Side-chain swaps in a minibinder against a bacterial nucleotidyl transferase domain protein

The target is a bacterial polymerase nucleotidyl transferase domain-containing protein: MVILEPYQERLARLCAAHHVLRLELFGSAVKGDFDSSTSDLDFLVEFENLKTGEYAEAYFGLLEDLEALFHRPIDLVMVTAIKNRYFLENIQNSRKLLYAA

The starting design is a helical minibinder of 79 residues: SPAAERTAAIFIELLGALVRRYERLIREGHVSPEVRERYRRWAERVYRRFADLAERFRPEANRRIVELLERIMDLIENN

In silico complex, binder last:
């Protein structure tokens, strides 16, 4: 599992600034097959209840800040856009909570 | 389904925002190789997520999403 404790305070500030309700790490960074030189970091995000039009600014603002924080491409998945039962079941035991508002 | 309609609306919102942000960058003279690659990567990721779910959306929503995807890719290729 990729270790993110050194980033925890900065990550919490970014989440608060972008109206994040919940942020989780998933994918290779949790499963243990992460390649530090080539792997993307995969995040699941749930935003607070925002108005139409506000989700895009929150999403891309957070994505931009995460890419700057971690210096790599980020796969940022909005929970409401990916409600696939199969997907959720496949990551159920490979998700790590990083932030909750 | 209501969930599928909300998801399609999110894709339309995200892609519309990419177009508007990139158009602003063009107008301000702020397109660089790094900006172009960032937006290409972002658009490609949105497309991949859309393709996984496209069978669930109404045809008119799919057409709108494809139109916006084509628009952002055209802006990137020509600027």
């Amino acid at each position: 599992m990729v270790i993110l404790e050194p980033y925890q305070e900065r990550l919490a500030r970014l989440c608060a600034a972008h109206h994040v309700l919940r942020l989780e790490l998933f994918g290779s960074a949790v499963k243990g097959d992460f390649d530090s030189s080539t792997s993307d970091l995969d995040f699941l995000v749930e935003f607070e209840n925002l108005k139409t039009g506000e989700y895009a600014e929150a999403y891309f603002g957070l994505l931009e800040d995460l890419e700057a924080l971690f210096h790599r491409p980020i796969d940022l998945v909005m929970v409401t856009a990916i409600k696939n039962r199969y997907f959720l079941e496949n990551i159920q035991n490979s998700r790590k909570l990083l932030y909750a508002a | 389904s209501p969930a599928a309609e909300r998801t399609a609306a999110i894709f339309i919102e995200l892609l519309g925002a990419l177009v508007r942000r990139y158009e602003r960058l063009i107008r301000e003279g702020h397109v660089s190789p790094e900006v172009r690659e960032r937006y290409r990567r972002w658009a490609e990721r949105v497309y991949r997520r859309f393709a996984d779910l496209a069978e669930r959306f109404r045809p008119e929503a799919n057409r709108r999403i494809v139109e916006l995807l084509e628009r952002i890719m055209d802006l990137i290729e020509n600027n």

The site on the target has a hydrophobic middle, formed by Ala56, Tyr59, Phe60 and Leu63 on a helix and Met78 on a strand. Around it lie the acidic target residues Asp40, Glu57, Glu64, Glu67 and Asp75, along with a loop running from Thr80 to Asn84. The binder faces this site with its first two helices. Every structure and effect described here comes from computational prediction, and none is measured. Each mutant is made from, and compared with, the best design so far, called the working design.

1. I10Y, when placed in the working design, leaves predicted binding about where it was. Binder Ile10, on helix 1, rests against target Met78, Thr80 and Ala81. Tyrosine keeps Met78 and Ala81 but lets go of Thr80. Nearby, binder Ala17 picks up target Ala56, while binder Glu13 loses its hydrogen bond to the backbone of target Gly53. The position seems to have room for a ring without profiting from it, so Ile10 stays.

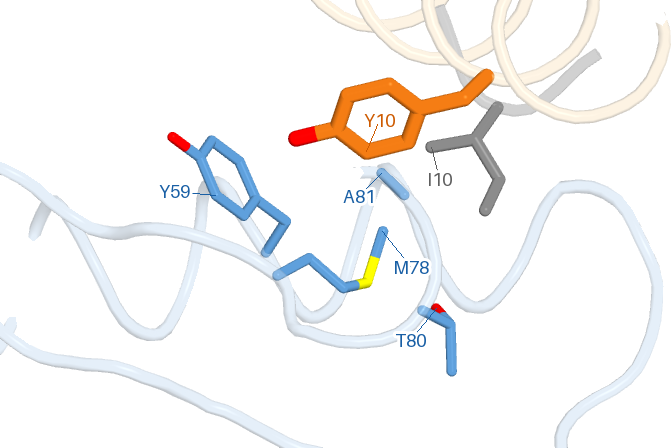
The I10Y swap, with the old side chain in gray, the new one in orange, and target Tyr59, Met78, Thr80 and Ala81 in blue. Here and below, any dashes link polar atoms that lie close in one sampled model; a bond that most other predictions lack is treated as absent in the text.

2. The mutant carrying L14M and L18M is predicted to be a worse binder than the working design. Both swaps are on helix 1. Binder Leu14 sits among target Ala56, Tyr59, Phe60 and Met78, of which methionine keeps only the two aromatics. Position 18 touches target Phe60 with either side chain, and binder Arg45 loses its salt bridge to target Asp75. Flexible methionine may fill this patch less snugly than leucine, though the two swaps cannot be judged separately. Neither is kept.

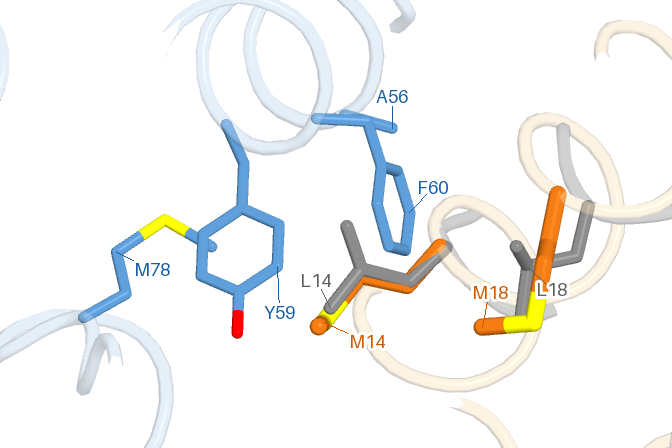
L14M and L18M beside target Ala56, Tyr59, Phe60 and Met78.

3. Set against the working design, L14V underperforms by a wide margin in predicted binding. Valine at binder position 14 still touches target Phe60, but no longer Ala56, Tyr59 or Met78. It is hydrophobic like leucine but one carbon shorter, which suggests that a side chain here needs reach as well as nonpolar character. Leu14 stays.

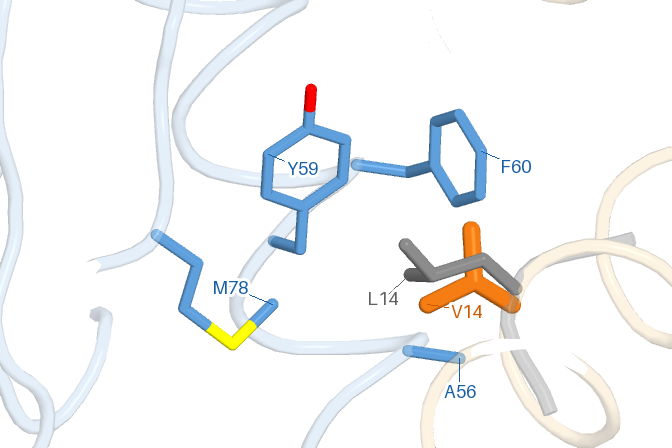
L14V with target Ala56, Tyr59, Phe60 and Met78.

4. All told, the mutant with R21F and R56Q is expected to bind far more weakly. Binder Arg21, on helix 1, forms salt bridges with target Glu57 and Glu64, and phenylalanine trades these for contact with target Phe60. On helix 2, binder Arg56 only grazes target Lys83 and Asn84, and glutamine grazes just the lysine. Binder Arg49 also comes away from target Ile82. The lost charge pairing is a plausible cause, although neither swap is tested alone. Both are dropped.

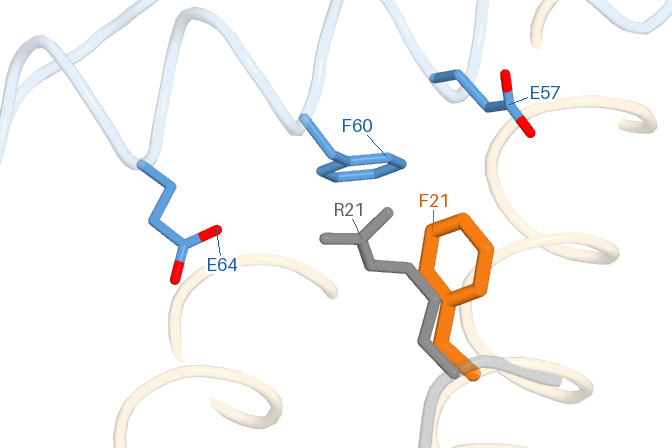
R21F with target Glu57, Phe60 and Glu64.

5. Introducing E13Y and W42E leaves modelled binding roughly intact, but the binder docks differently. In the working design, binder Glu13 on helix 1 hydrogen-bonds to the target backbone from Gly53 to Ala56, and binder Trp42 on helix 2 covers target Phe60, Leu63, Glu64 and Glu67. In the mutant, Tyr13 lies against target Met78, Thr80 and Ala81, while Glu42 takes over the backbone bonds to target Glu54, Tyr55 and Ala56. These residues begin a helix, where free backbone NH groups welcome a carboxylate, which may be why a glutamate lands there in both poses. The working design is unchanged.

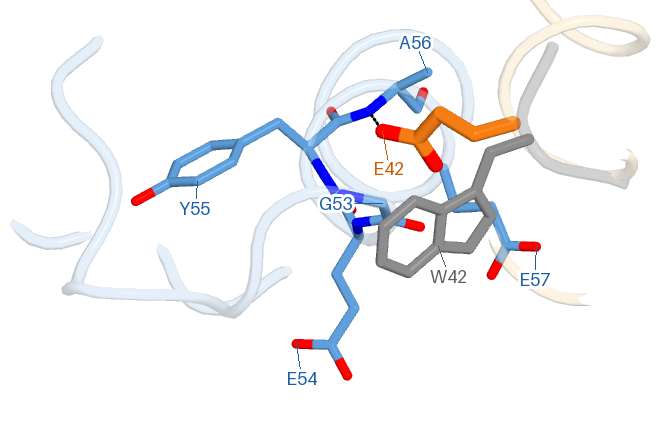
W42E, with the old binder laid onto the new pose, beside target Gly53 through Glu57.

6. The predicted effect of L14K and R49E on binding is a large reduction. Lysine at binder position 14 keeps target Tyr59, Phe60 and Met78 but loses Ala56, and it brings a charge into a nonpolar patch. On helix 2, binder Arg49 pairs with target Asp75 and touches target Ile82, whereas glutamate finds no lasting partner. Binder Arg45 also loses its bridge to target Asp40. Burying a charge and placing an acid near acids could both contribute, and neither swap is kept.

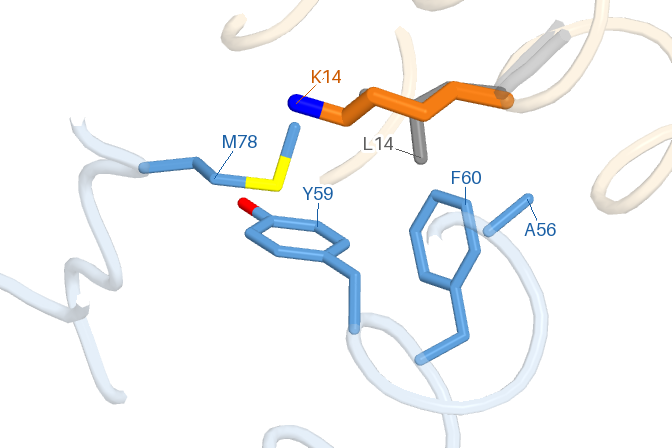
L14K among target Ala56, Tyr59, Phe60 and Met78.

7. R49Y, placed in the working design, shifts predicted binding unfavorably. Tyrosine replaces the salt bridge to target Asp75 with a hydrogen bond, keeps target Ile82 and adds target Val77. Elsewhere, binder Glu13 gains contact with target Tyr55, and binder Arg45 loses its bridge to target Asp40. The added packing apparently does not repay the loss of charge pairing along this acidic edge, so Arg49 stays.

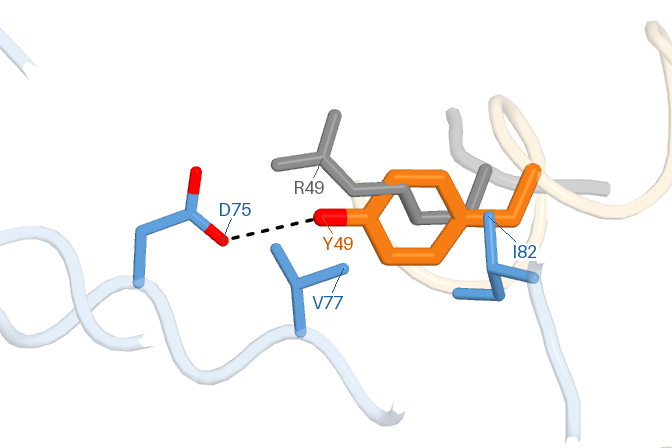
R49Y with target Asp75, Val77 and Ile82.

8. The mutant carrying R56L and L69Y is predicted to be a better binder than the working design. Binder Arg56 brushes target Lys83 and Asn84, whereas leucine holds no regular contact. Position 69, on helix 3, stays off the target with either residue. Removing a positive charge near target Lys83 might help, as might a steadier binder fold, but the contacts do not explain the gain or assign it to either swap. Both enter the working design.

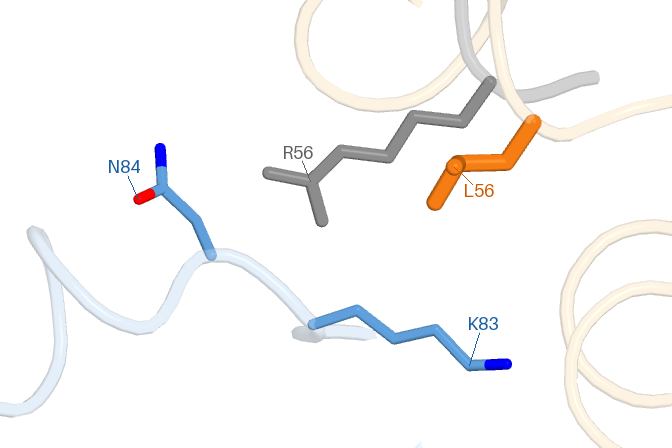
R56L near target Lys83 and Asn84.

9. Set against the new working design, A4Q roughly matches it in computed binding. Neither alanine nor glutamine at this early position of helix 1 makes a lasting contact with the target, so the longer polar side chain seems to have nothing to work with. Ala4 stays.

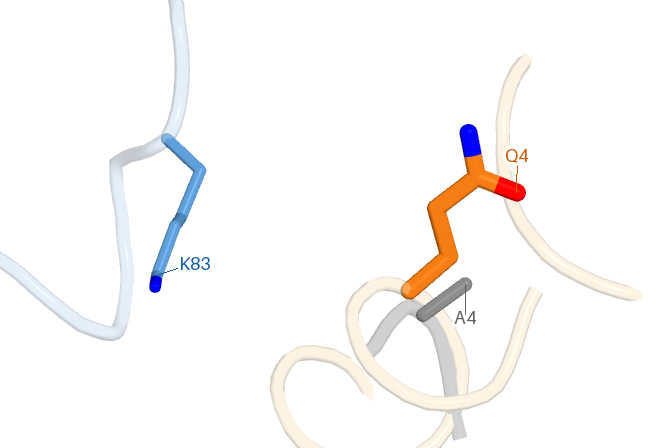
A4Q with target Lys83.

10. All told, the E13Y mutant is expected to bind far more weakly. Binder Glu13 bonds to the backbone of target Gly53, Glu54, Tyr55 and Ala56, but tyrosine makes no stable contact, and the binder adopts another pose. This supports the idea that a carboxylate at the start of the target helix anchors the binder. The same swap is tolerated in mutant 5, probably because Glu42 supplies a substitute there. Glu13 is retained.

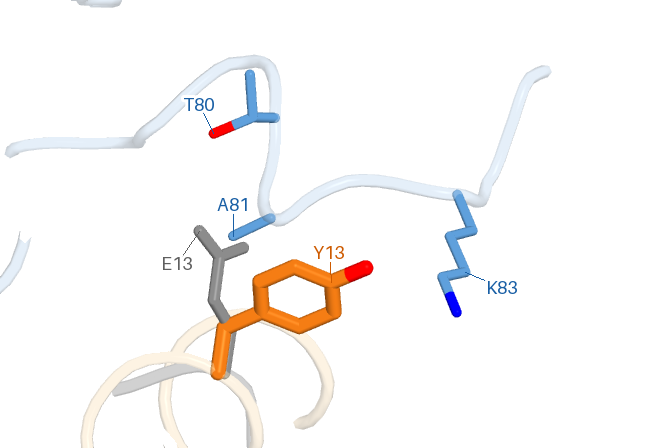
E13Y, with the old binder laid onto the new pose, near target Thr80, Ala81 and Lys83.

11. Introducing R21D and R45K sharply lowers predicted binding, and the pose changes. Binder position 21 gives up its bridges to target Glu57 and Glu64, and the aspartate settles against target Gly53 and Ala56, bonding to the latter's backbone. Binder Arg45, on helix 2, pairs with target Asp40, bonds to the backbone of target Ile74 and leans on target Asp75. Lysine pairs with target Glu67 instead. An acid is probably unwelcome between two glutamates, and lysine cannot reproduce arginine's spread of hydrogen bonds, but their shares of the loss are unknown. Both are dropped.

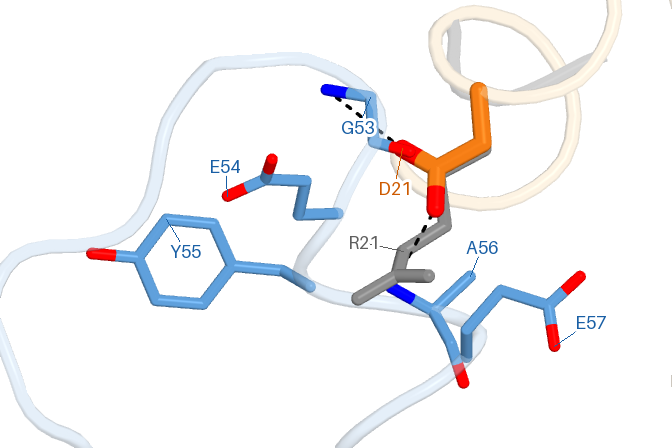
R21D, with the old binder laid onto the new pose, beside target Gly53 through Glu57.

12. The effect of A3L and R41E on modelled binding is a reduction. Binder Ala3, on helix 1, skims target Lys83, while leucine rests on target Ile82, and binder Thr7 moves from target Ala81 to Thr80. On helix 2, binder Arg41 pairs with target Glu67 and touches target Pro73, and glutamate does neither. The charge reversal may outweigh any new packing on the loop, though the pair leaves that open. Neither is carried forward.

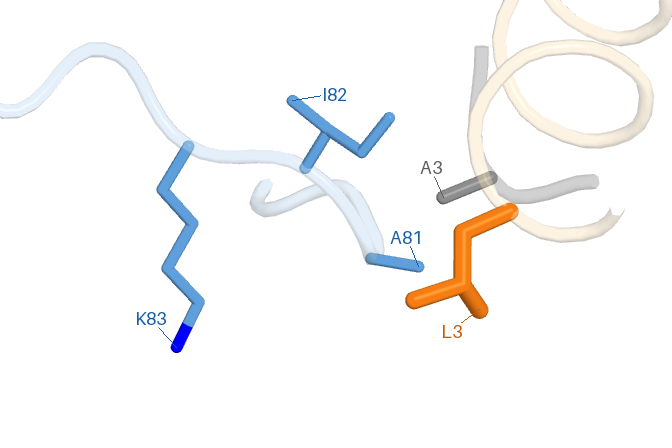
A3L with target Ala81, Ile82 and Lys83.

13. L18W and R49N, placed together in the working design, shift predicted binding unfavorably. Tryptophan reaches target Tyr59 as well as Phe60, while asparagine loses the bridge to target Asp75 and only grazes target Asn84. The binder slides: its Ala3 and Thr7 gain contacts on the target loop, but Thr7 leaves target Ala81, Ile10 leaves target Met78 and Leu14 leaves target Phe60. The bulky ring may crowd its neighbor off the patch, and the missing charge may add to the cost. Both are dropped.

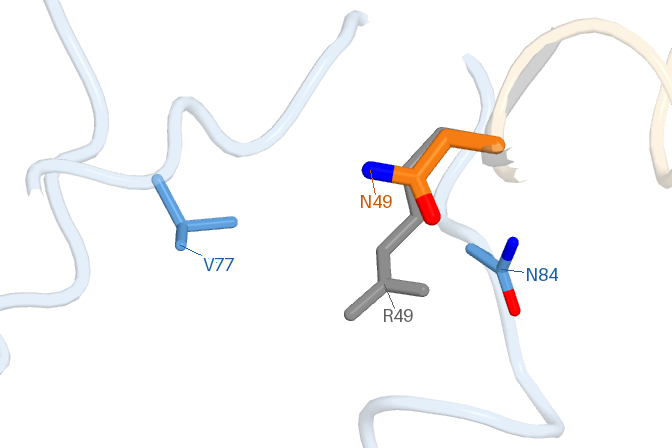
R49N, with the old binder laid onto the new pose, near target Val77 and Asn84.

14. The T7E mutant is predicted to be about as good a binder as the working design. Binder Thr7, on helix 1, bonds to the backbone of target Thr80 and touches target Ala81, whereas glutamate lies along target Thr80 and Ile82. Binder Arg49 and Leu56 gain target Val77 and Ile82 respectively, and binder Ile10 loses target Met78. The changes appear to cancel, and Thr7 stays.

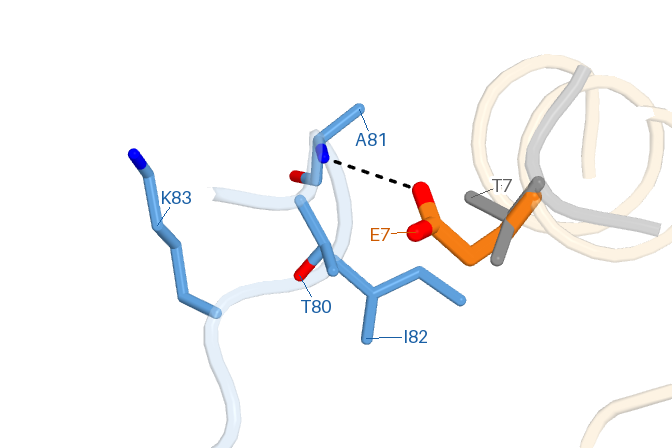
T7E beside target Thr80, Ala81, Ile82 and Lys83.

15. Set against the working design, E34A outperforms it in predicted binding. Binder position 34, on helix 2, has no regular target partner before or after. The one new contact is distant, a hydrogen bond from binder Thr7 to the backbone of target Ile82. Alanine favors helices and removes a negative charge from a binder facing an acidic site, but the contacts establish neither explanation. E34A joins the working design.

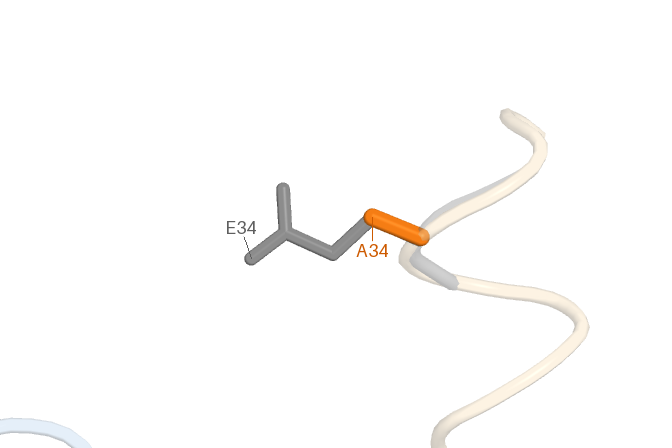
E34A, with no target residue close enough to be drawn.

16. All told, the mutant with T7V and L14I is expected to bind more weakly. Valine lacks threonine's hydroxyl, and position 7 loses both its hydrogen bond and its packing at target Ile82, keeping only a faint touch on target Thr80. Isoleucine at position 14 retains target Ala56, Tyr59 and Phe60 and adds Met78, while binder Phe11 and Leu53 reach target Ala81. The looser hold on the loop may be responsible, or isoleucine's different branching. Neither swap is kept.

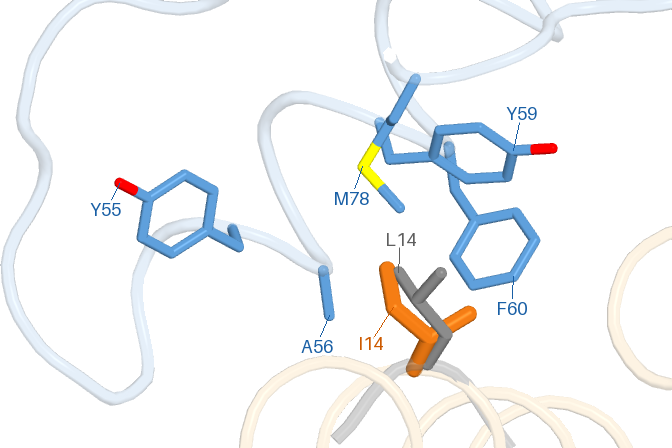
L14I with target Tyr55, Ala56, Tyr59, Phe60 and Met78.

17. Introducing A17S raises predicted binding. Serine, like alanine, makes only glancing contact with target Ala56 and Phe60 from helix 1. Farther away, binder Ala3 gains target Ala81 and binder Ala4 gains target Ile82, while binder Arg49 loses its bridge to target Asp75. The start of helix 1 may seat better on the loop, although the serine's own contacts do not show why. A17S is carried forward.

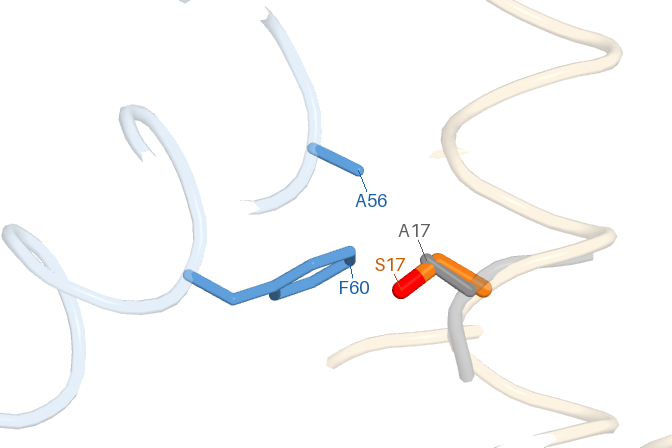
A17S near target Ala56 and Phe60.

18. The effect of L53I on computed binding, judged against the working design, is a reduction. Binder Leu53, on helix 2, nestles against target Ile82 and Asn84, while isoleucine merely skims target Ala81, Lys83 and Asn84. Binder Ala3 and Ala4 lose their loop contacts, although binder Thr7 gains target Ala81 and binder Arg49 regains target Asp75. Branching next to the backbone seems to fit this loop less well, so Leu53 stays.

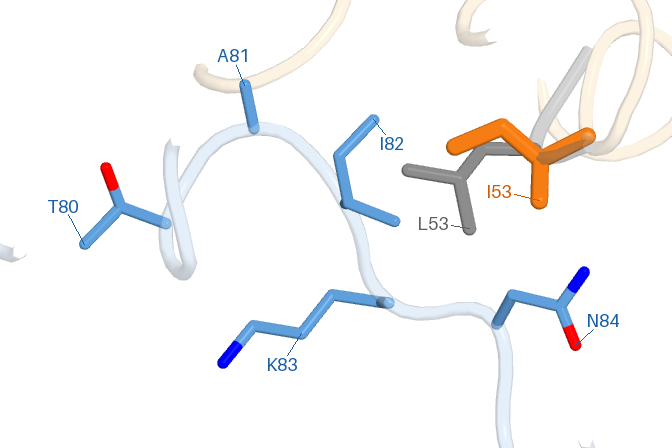
L53I beside target Thr80 through Asn84.

19. W42Y, when placed in the working design, shifts predicted binding unfavorably. Like tryptophan, tyrosine covers target Phe60, Leu63, Glu64 and Glu67 and hydrogen-bonds to Glu67, so the local partners do not explain the loss. Binder Ala3 and Ala4 again leave the target loop as binder Arg49 regains target Asp75. The smaller ring may subtly alter how the binder sits. Trp42 is retained.

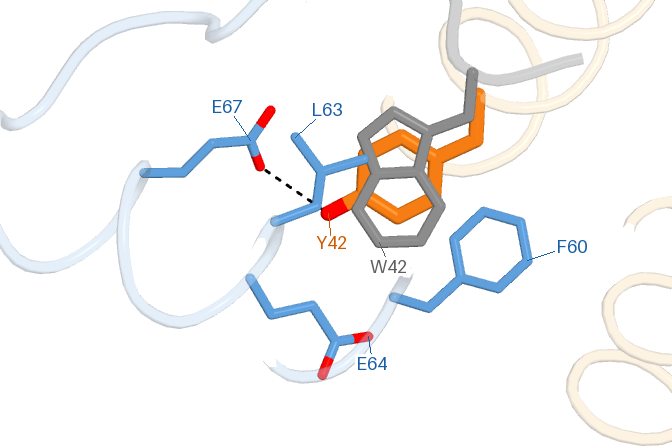
W42Y with target Phe60, Leu63, Glu64 and Glu67.

The best design overall is mutant 17, which carries A17S, E34A, R56L and L69Y. It is predicted to bind far better than the start, and its interface is modelled with confidence.

Its sequence is: SPAAERTAAIFIELLGSLVRRYERLIREGHVSPAVRERYRRWAERVYRRFADLAELFRPEANRRIVELYERIMDLIENN

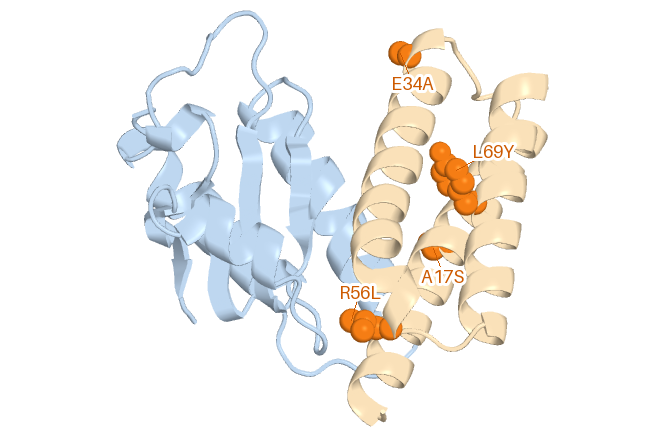
The whole final complex, with the target in pale blue, the binder in pale orange and the side chains that differ from the start as orange spheres.

For this target, the predictions favor a closely fitted hydrophobic center. Binder Leu14 reaches target Ala56, Tyr59, Phe60 and Met78, and shortening it to valine is very costly. Binder Leu18 and Trp42 also meet target Phe60, with tryptophan preferred to tyrosine at 42, while position 10 accepts either isoleucine or tyrosine.

Around that center, they favor a carboxylate at the start of the target helix, supplied by binder Glu13, and arginines facing the acids. Binder Arg21 pairs with target Glu57 and Glu64, binder Arg38 and Arg41 with target Glu67, and binder Arg45 with target Asp40. Arginine also fares better than tyrosine at binder position 49, although its salt bridge is absent from the final design.

At the target loop, the favored arrangement has binder Ala3, Ala4, Thr7 and Leu53 gathered around target Ile82, with Thr7 bonding to its backbone and binder Asp52 bonding to target Asn84. The predictions argue against trimming or reshaping the central side chains, removing the anchoring carboxylate, or stripping the arginines that face acids. The predicted gains come from swaps at the fringe of the interface or away from it, which leave these central side chains in place.